A tryptophan stands out among the charged side chains of a helix on the target, a Nudix hydrolase domain-containing protein from Candidatus Woesearchaeota. That helix and the loop before it form most of the site for a designed nanobody of 112 residues.

Target sequence: MRRSVAVIIHDKGKVLFVRRSKFRKSLPGVWSLPAETIVEKEPISDAAERCAWHELGLKIKMGDLVDELQKDNGERLFFVTASIVEGEPRINTDEIEKICWAAPRDFLNDFKDKDNDLGDGLLHLKERLINIIPKN

Starting binder: EVQLVESGGGLVQAGGSLRLSCVASGITISDHFNAWYRQPPGNERDWVATIFDDKTRYADSVKGRFTVSRDNAKNTLYLQMNSLEPEDTATYYCWDFRHKIWGQGTLVTVSS

The two are predicted to dock like this:
Amino acid sequence: MRRSVAVIIHDKGKVLFVRRSKFRKSLPGVWSLPAETIVEKEPISDAAERCAWHELGLKIKMGDLVDELQKDNGERLFFVTASIVEGEPRINTDEIEKICWAAPRDFLNDFKDKDNDLGDGLLHLKERLINIIPKN
Amino acid sequence: EVQLVESGGGLVQAGGSLRLSCVASGITISDHFNAWYRQPPGNERDWVATIFDDKTRYADSVKGRFTVSRDNAKNTLYLQMNSLEPEDTATYYCWDFRHKIWGQGTLVTVSS
């Protein structure tokens, strides 16, 4: 069925979070991971790399597939790790209004009891995000 | 009007070669992800190759035989197909990820 990838872009123990534009038709103004639709049978790594480039102007290399979520709307969301190969992240689309580097523990603490401000992917991962990335 | 138009398909014997072209009009395809897909008769559409900047990636079944390239001056995506096998028989489509459009397809038939 329809498939998507959410990309856990990490660097030095921090993860890159994005806030969706308040003018989006779905999940306006919520914080999420960068995400992209997988076109038919393309490799998940292509979709992840395209996501980072289109949304953030960033070249990445995909690491591991670490989780998946079957959403109520029939969509399957894959979670992959990724490291930066080239560039500095910047807002590169009008679909995103903010970006934030944060250690997952700090980010989750800042949004404690604010589940309405988080997208489905982040709600699904929660504390597990702390253990997914290298602590180096 | 925004269009992708494939050409270069046809009948070829196994071991032969073909070069497919995909001409874009109404959009510029440089600096974008572009891909070739193929649909074998009676089957789902499969990914073949992707190009982004100078980087290329290929499905295992075509690696070493197919080469994707792009000519920015002609706004054209190419697929060079060598050492063709009957299993390569399909309608080949180009796809532009930014504008989310397919071409109409070009049929390649490889006879044994």
């Amino acid at each position: 069925m329809r498939r998507s990838v959410a990309v856990i872009i990490h660097d030095k123990g921090k993860v890159l979070f994005v806030r969706r534009s308040k003018f989006r038709k779905s999940l306006p103004g919520v914080w999420s991971l960068p995400a992209e639709t997988i076109v038919e049978k393309e490799p998940i790594s292509d979709a992840a790399e395209r996501c980072a480039w289109h949304e953030l102007g960033l070249k990445i290399k995909m690491g591991d597939l670490v989780d998946e979520l079957q959403k109520d709307n029939g969509e399957r969301l894959f979670f992959v790790t990724a490291s930066i190969v080239e560039g500095e992240p910047r807002i590169n689309t009008d679909e995103i209004e903010k970006i934030c580097w944060a250690a997952p523990r700090d980010f989750l603490n800042d949004f404690k009891d604010k589940d309405n401000d988080l997208g489905d992917g982040l709600l699904h991962l929660k504390e597990r995000l702390i253990n997914i990335i290298p602590k180096n | 009007e925004v269009q992708l138009v494939e050409s270069g398909g046809g009948l070829v014997q196994a071991g032969g070669s073909l070069r497919l072209s995909c001409v874009a009009s109404g959009i510029t395809i440089s600096d974008h992800f572009n891909a070739w897909y193929r649909q074998p008769p009676g089957n789902e559409r499969d990914w073949v190759a992707t190009i982004f900047d100078d980087k290329t990636r290929y499905a295992d079944s075509v690696k070493g035989r197919f080469t994707v390239s792009r000519d920015n001056a002609k706004n054209t995506l190419y697929l060079q197909m060598n050492s063709l096998e009957p299993e390569d028989t399909a309608t080949y489509y180009c796809w532009d990820f930014r504008h989310k459009i397919w071409g109409q397809g070009t049929l390649v038939t490889v006879s044994s």

All structures and changes in binding here are computed, not measured. Numbering is sequential along each chain and follows no antibody scheme. Each round makes substitutions in the current lead, the best binder so far, beginning with the starting design.

Round 1. Binder Phe52, in CDR2, rests against target Trp53 and Lys59, while Phe97, in CDR3, meets target Val39, Glu42 and Arg50. Do Phe52→Leu and Phe97→Gly weaken the interaction?

Prediction: Yes, they weaken the modelled interaction greatly. The variant has no reliable placement on the target. Losing aromatic surface is a likely cause, though neither substitution can be singled out.

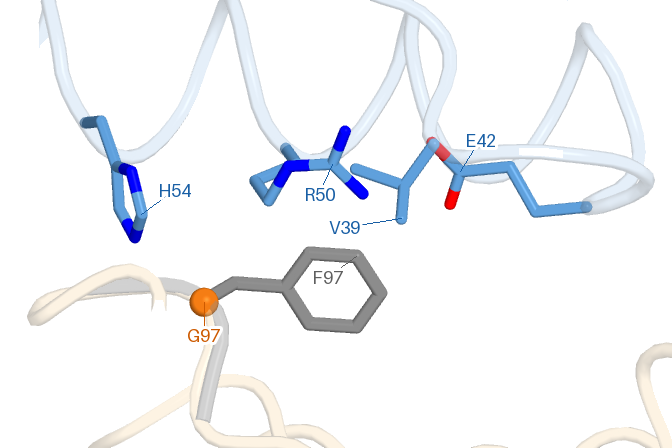
Phe97→Gly laid onto the current lead's pose near target Val39, Glu42, Arg50 and His54, with the old side chain gray, the new one orange and target residues blue. Dashes in these pictures mark polar contacts in a single prediction; the text follows the consensus of the predictions, so the two can differ.

Round 2. Binder Arg98, in CDR3, only grazes target His54. Could Arg98→Phe give the binder a tighter hold?

Prediction: No, a far looser hold is expected. The binder's position becomes uncertain, a larger effect than that faint contact explains.

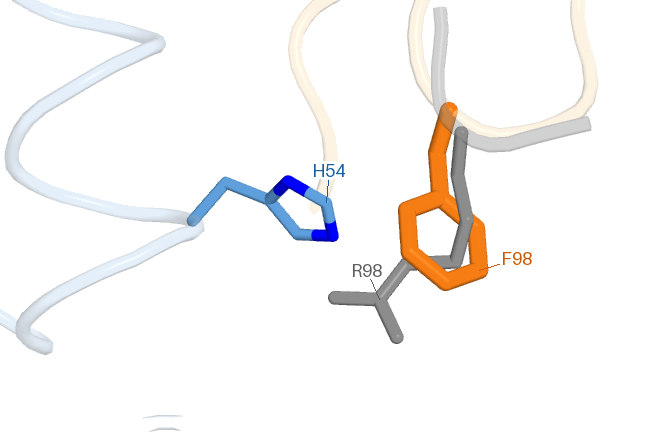
Arg98→Phe beside target His54.

Round 3. Binder Thr50, in CDR2, lies against target Asp46 and hydrogen-bonds to it, while Phe97 touches target Val39, Glu42 and Arg50. Do Thr50→His and Phe97→Trp tighten or loosen the complex?

Prediction: They loosen the computed complex sharply, leaving no trustworthy arrangement. Both side chains grow, so either may crowd the interface.

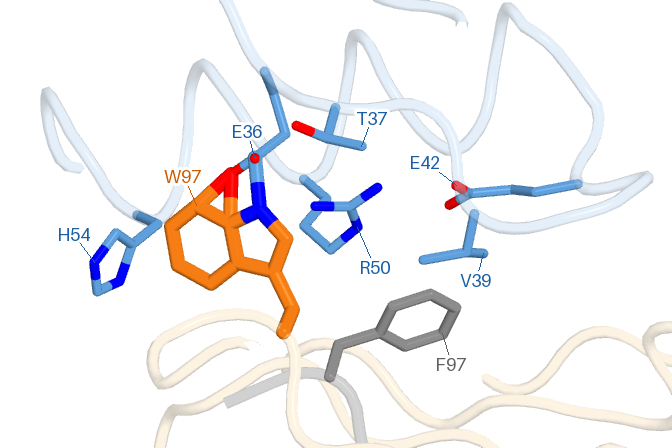
Phe97→Trp among target residues including Val39, Glu42, Arg50 and His54.

Round 4. In CDR2, binder Phe52 leans on target Trp53 and Lys59, and binder Asp53 forms a salt bridge with that lysine. Do Phe52→Ile and Asp53→Thr make this a weaker binder?

Prediction: Yes, a much weaker one in the model, with no dependable fit. A ring and a negative charge disappear together, and either loss could be responsible.

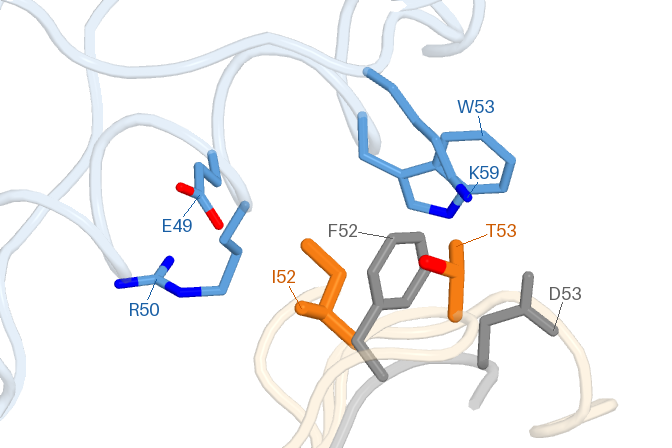
Phe52→Ile and Asp53→Thr with target Glu49, Arg50, Trp53 and Lys59.

Round 5. Binder Arg57, in CDR2, forms salt bridges with target Asp46 and Glu49 and a hydrogen bond to target Ser45. Does Arg57→His weaken the interaction?

Prediction: Yes, the predicted interaction is far weaker, and its geometry is unclear. Histidine is shorter and mostly neutral, which suggests that this lead depends on arginine's reach or charge.

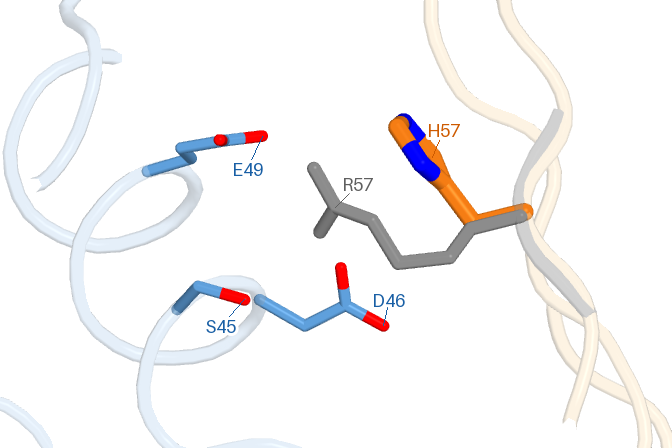
Arg57→His laid onto the current lead's pose, with target Ser45, Asp46 and Glu49.

Round 6. Binder Phe33, in CDR1, sits against target Glu49, Arg50 and Trp53, and binder Thr50 hydrogen-bonds to target Asp46. Could Phe33→Tyr and Thr50→Gly give a tighter hold?

Prediction: No, the modelled hold is much looser, with no credible docking. The added hydroxyl may be hard to accommodate, or glycine may leave the target's aspartate short of a partner.

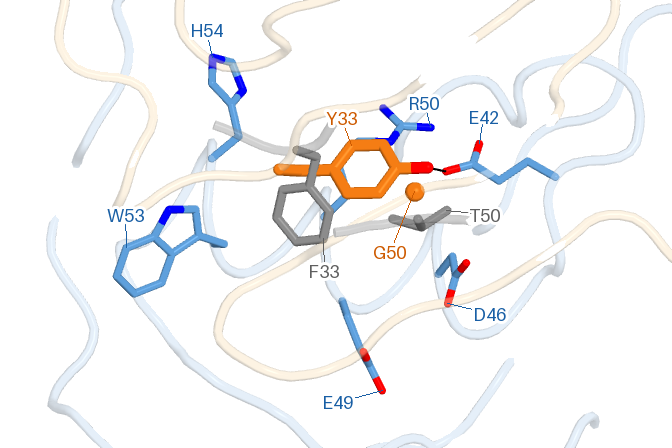
Phe33→Tyr and Thr50→Gly near target residues including Asp46, Glu49, Arg50 and Trp53.

Round 7. Binder Thr50 offers target Asp46 a hydroxyl on a short side chain. Does Thr50→Arg tighten or loosen the complex?

Prediction: It loosens the modelled complex severely, and no new contacts can be trusted. Arginine complements aspartate in charge but is probably too long for this spot.

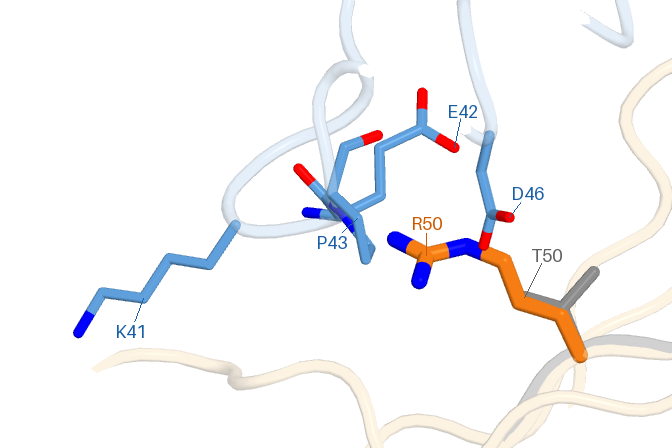
Thr50→Arg laid onto the current lead's pose, with target Lys41, Glu42, Pro43 and Asp46.

Round 8. Binder Arg98 makes only glancing contact with target His54. Does Arg98→Tyr make this a weaker binder?

Prediction: Yes, it is predicted to be far weaker, with no well-defined placement. The old contact offers little explanation. The starting design remains the current lead.

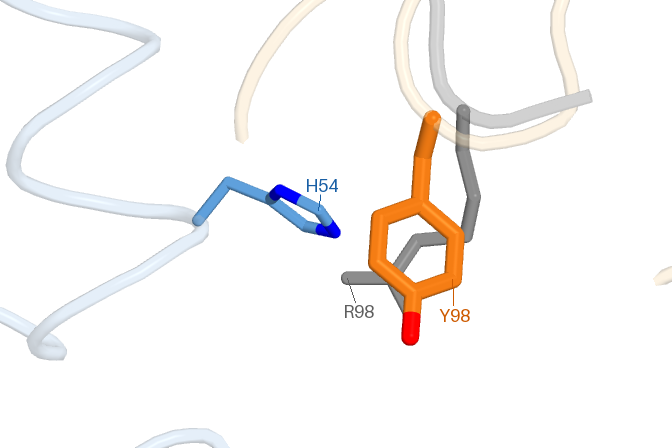
Arg98→Tyr beside target His54.

Round 9. Binder Phe33 contacts target Glu49, Arg50 and Trp53, while binder Arg98 brushes target His54. Do Phe33→Trp and Arg98→Phe weaken the interaction?

Prediction: No, the computed interaction tightens, and both substitutions enter the current lead. Trp33 keeps the old contacts and adds target Asp46, while Phe98 settles against target Arg50, Trp53 and His54. Elsewhere, binder Thr50 lets go of target Asp46, and binder Phe52 of target Lys59.

Arg98→Phe alone fares badly in round 2, so it appears to need Trp33, perhaps because the two rings cover the helix together. Trp33 without Phe98 is untested.

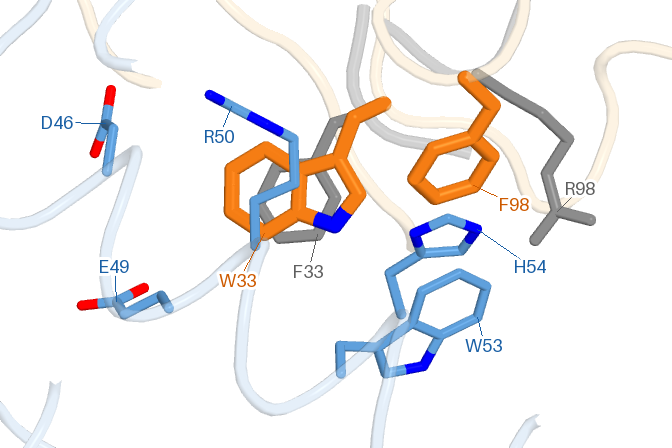
Phe33→Trp and Arg98→Phe with target Asp46, Glu49, Arg50, Trp53 and His54.

Round 10. Binder Phe97 spans loop and helix, touching target Val39, Glu42 and Arg50. Could Phe97→Tyr give a tighter hold?

Prediction: No, the predicted hold is looser, so Phe97 stays. Tyrosine keeps those contacts and adds a hydrogen bond to target Glu42. Binder Thr50 regains its bond to target Asp46, but binder Trp33 loses target Trp53. The new bonds may not repay the altered packing and the cost of stripping water from a hydroxyl.

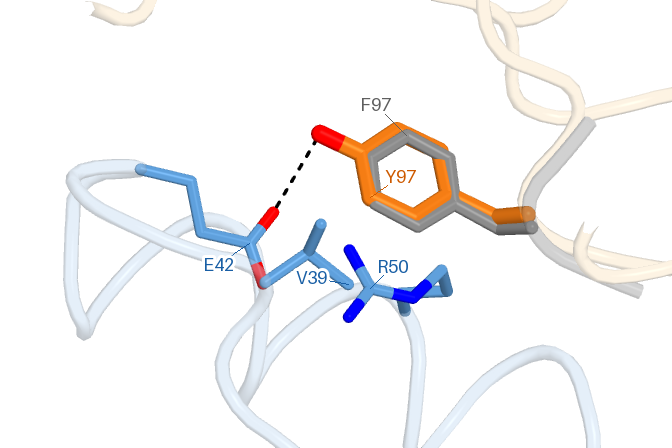
Phe97→Tyr with target Val39, Glu42 and Arg50.

Round 11. In the current lead, binder Arg57 makes salt bridges with target Asp46 and Glu49. Does Arg57→His tighten or loosen this complex?

Prediction: It tightens the modelled complex and is carried forward. His57 gives up the salt bridges, nestles against target Pro43 and Asp46, and hydrogen-bonds to that aspartate. The same substitution is very costly in round 5. With Trp33 and Phe98 present, the binder may no longer need arginine and can profit from a compact ring.

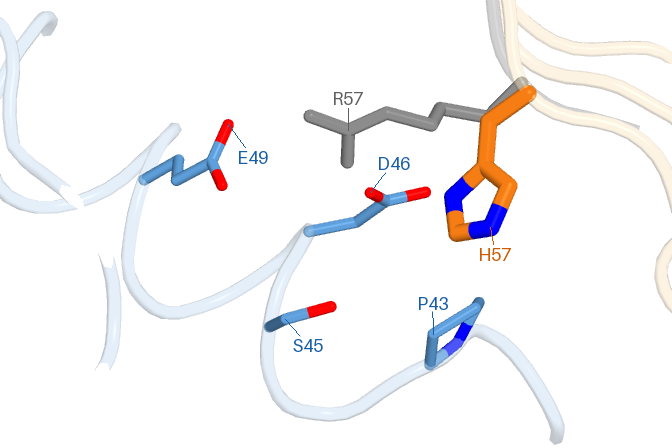
Arg57→His with target Pro43, Ser45, Asp46 and Glu49.

Round 12. Binder His99, in CDR3, has no consistent contact with the target. Does His99→Ala make this a weaker binder?

Prediction: No, a stronger one is expected, and Ala99 joins the current lead. Alanine has no regular partner either, so direct contacts do not explain the gain. An effect on the shape of CDR3 is possible.

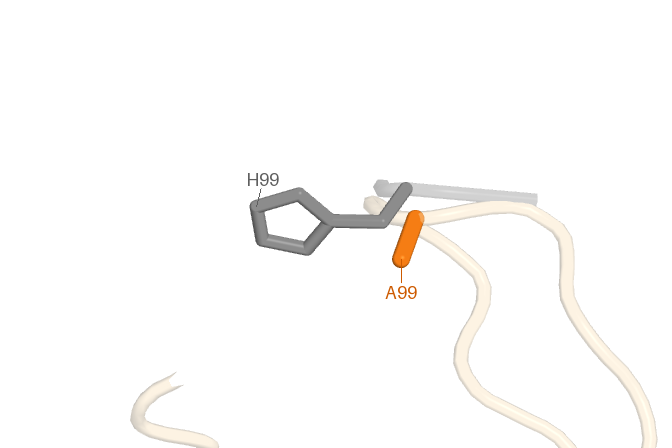
His99→Ala, with no target residue close enough to draw.

Round 13. Binder Ile29, in CDR1, makes no lasting contact with the target. Does Ile29→Leu weaken the interaction?

Prediction: No, the computed interaction is essentially unaffected, and Ile29 stays. Leucine also finds no steady partner and probably fills a similar hydrophobic role.

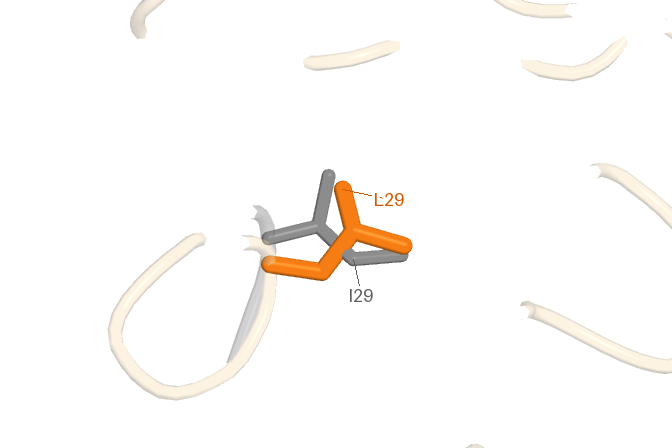
Ile29→Leu, with no target residue in drawing range.

Round 14. Binder Ser30, in CDR1, has no regular partner on the target. Could Ser30→Lys give a tighter hold?

Prediction: No, the modelled hold stays similar, and Ser30 is retained. Lysine forms no persistent contact, presumably lying too far from the target's acidic side chains.

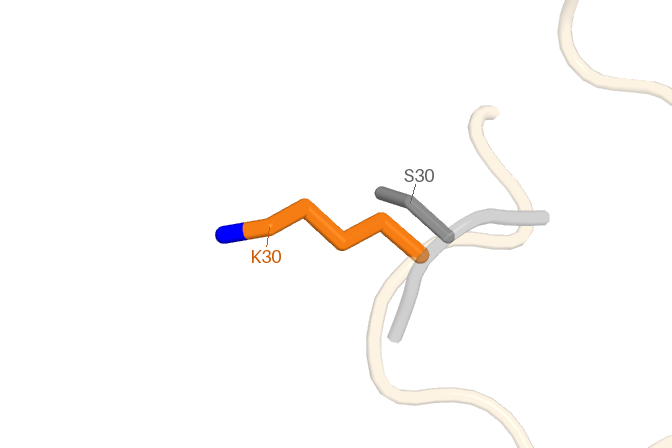
Ser30→Lys, with no target residue near enough to show.

Round 15. Neither Thr28 nor Ile29, in the binder's CDR1, touches the target consistently. Do Thr28→Ser and Ile29→Leu tighten or loosen the complex?

Prediction: Neither; predicted binding is about the same, and the current lead stands. The new residues also stay off the target, which likely explains why these mild changes matter little.

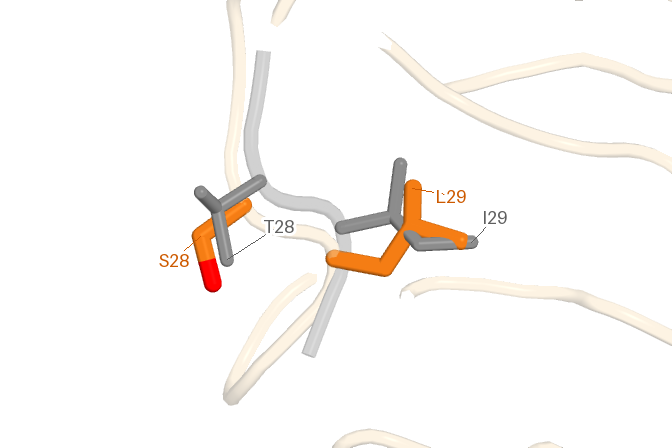
Thr28→Ser and Ile29→Leu, with no target residue close enough to appear.

The best design overall comes from round 12 and carries Phe33→Trp, Arg57→His, Arg98→Phe and His99→Ala. Its interface is modelled with confidence, and it is predicted to bind far better than the start.

Final binder: EVQLVESGGGLVQAGGSLRLSCVASGITISDHWNAWYRQPPGNERDWVATIFDDKTHYADSVKGRFTVSRDNAKNTLYLQMNSLEPEDTATYYCWDFFAKIWGQGTLVTVSS

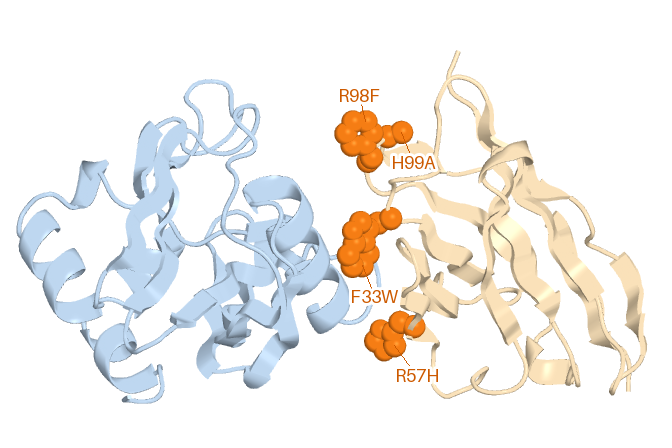
The whole final complex, with the target pale blue, the binder pale orange and the side chains that differ from the start as orange spheres.

The predictions favor a binder that covers the target's helix with aromatic rings. In the final design, Trp33 lies on target Glu49 and Arg50, Phe52 on target Trp53, and Phe98 on target His54, while Phe97 links helix and loop. Compact hydrogen-bonding side chains, Thr50 and His57, suit target Asp46, and binder Lys55 pairs with target Glu49.

The target's loop calls for rings and complementary charges, supplied mostly by framework residues that these rounds leave untested. Binder Trp95 and Trp102 cover target Val39, whose backbone hydrogen-bonds to binder Tyr37, and binder Trp47 rests on target Glu42 and Pro43. Binder Arg45 pairs with target Glu40, and binder Glu44 and Asp46 with target Lys41.

The predictions disfavor arginine at binder position 50, tyrosine at 97 and, in the starting design, tyrosine at 98. Paired substitutions also caution against resizing Phe97 or removing Phe52 and Asp53, while the changes tried at 28 to 30 offer nothing. Above all, the predictions favor combinations: Phe98 together with Trp33, and His57 once both are in place.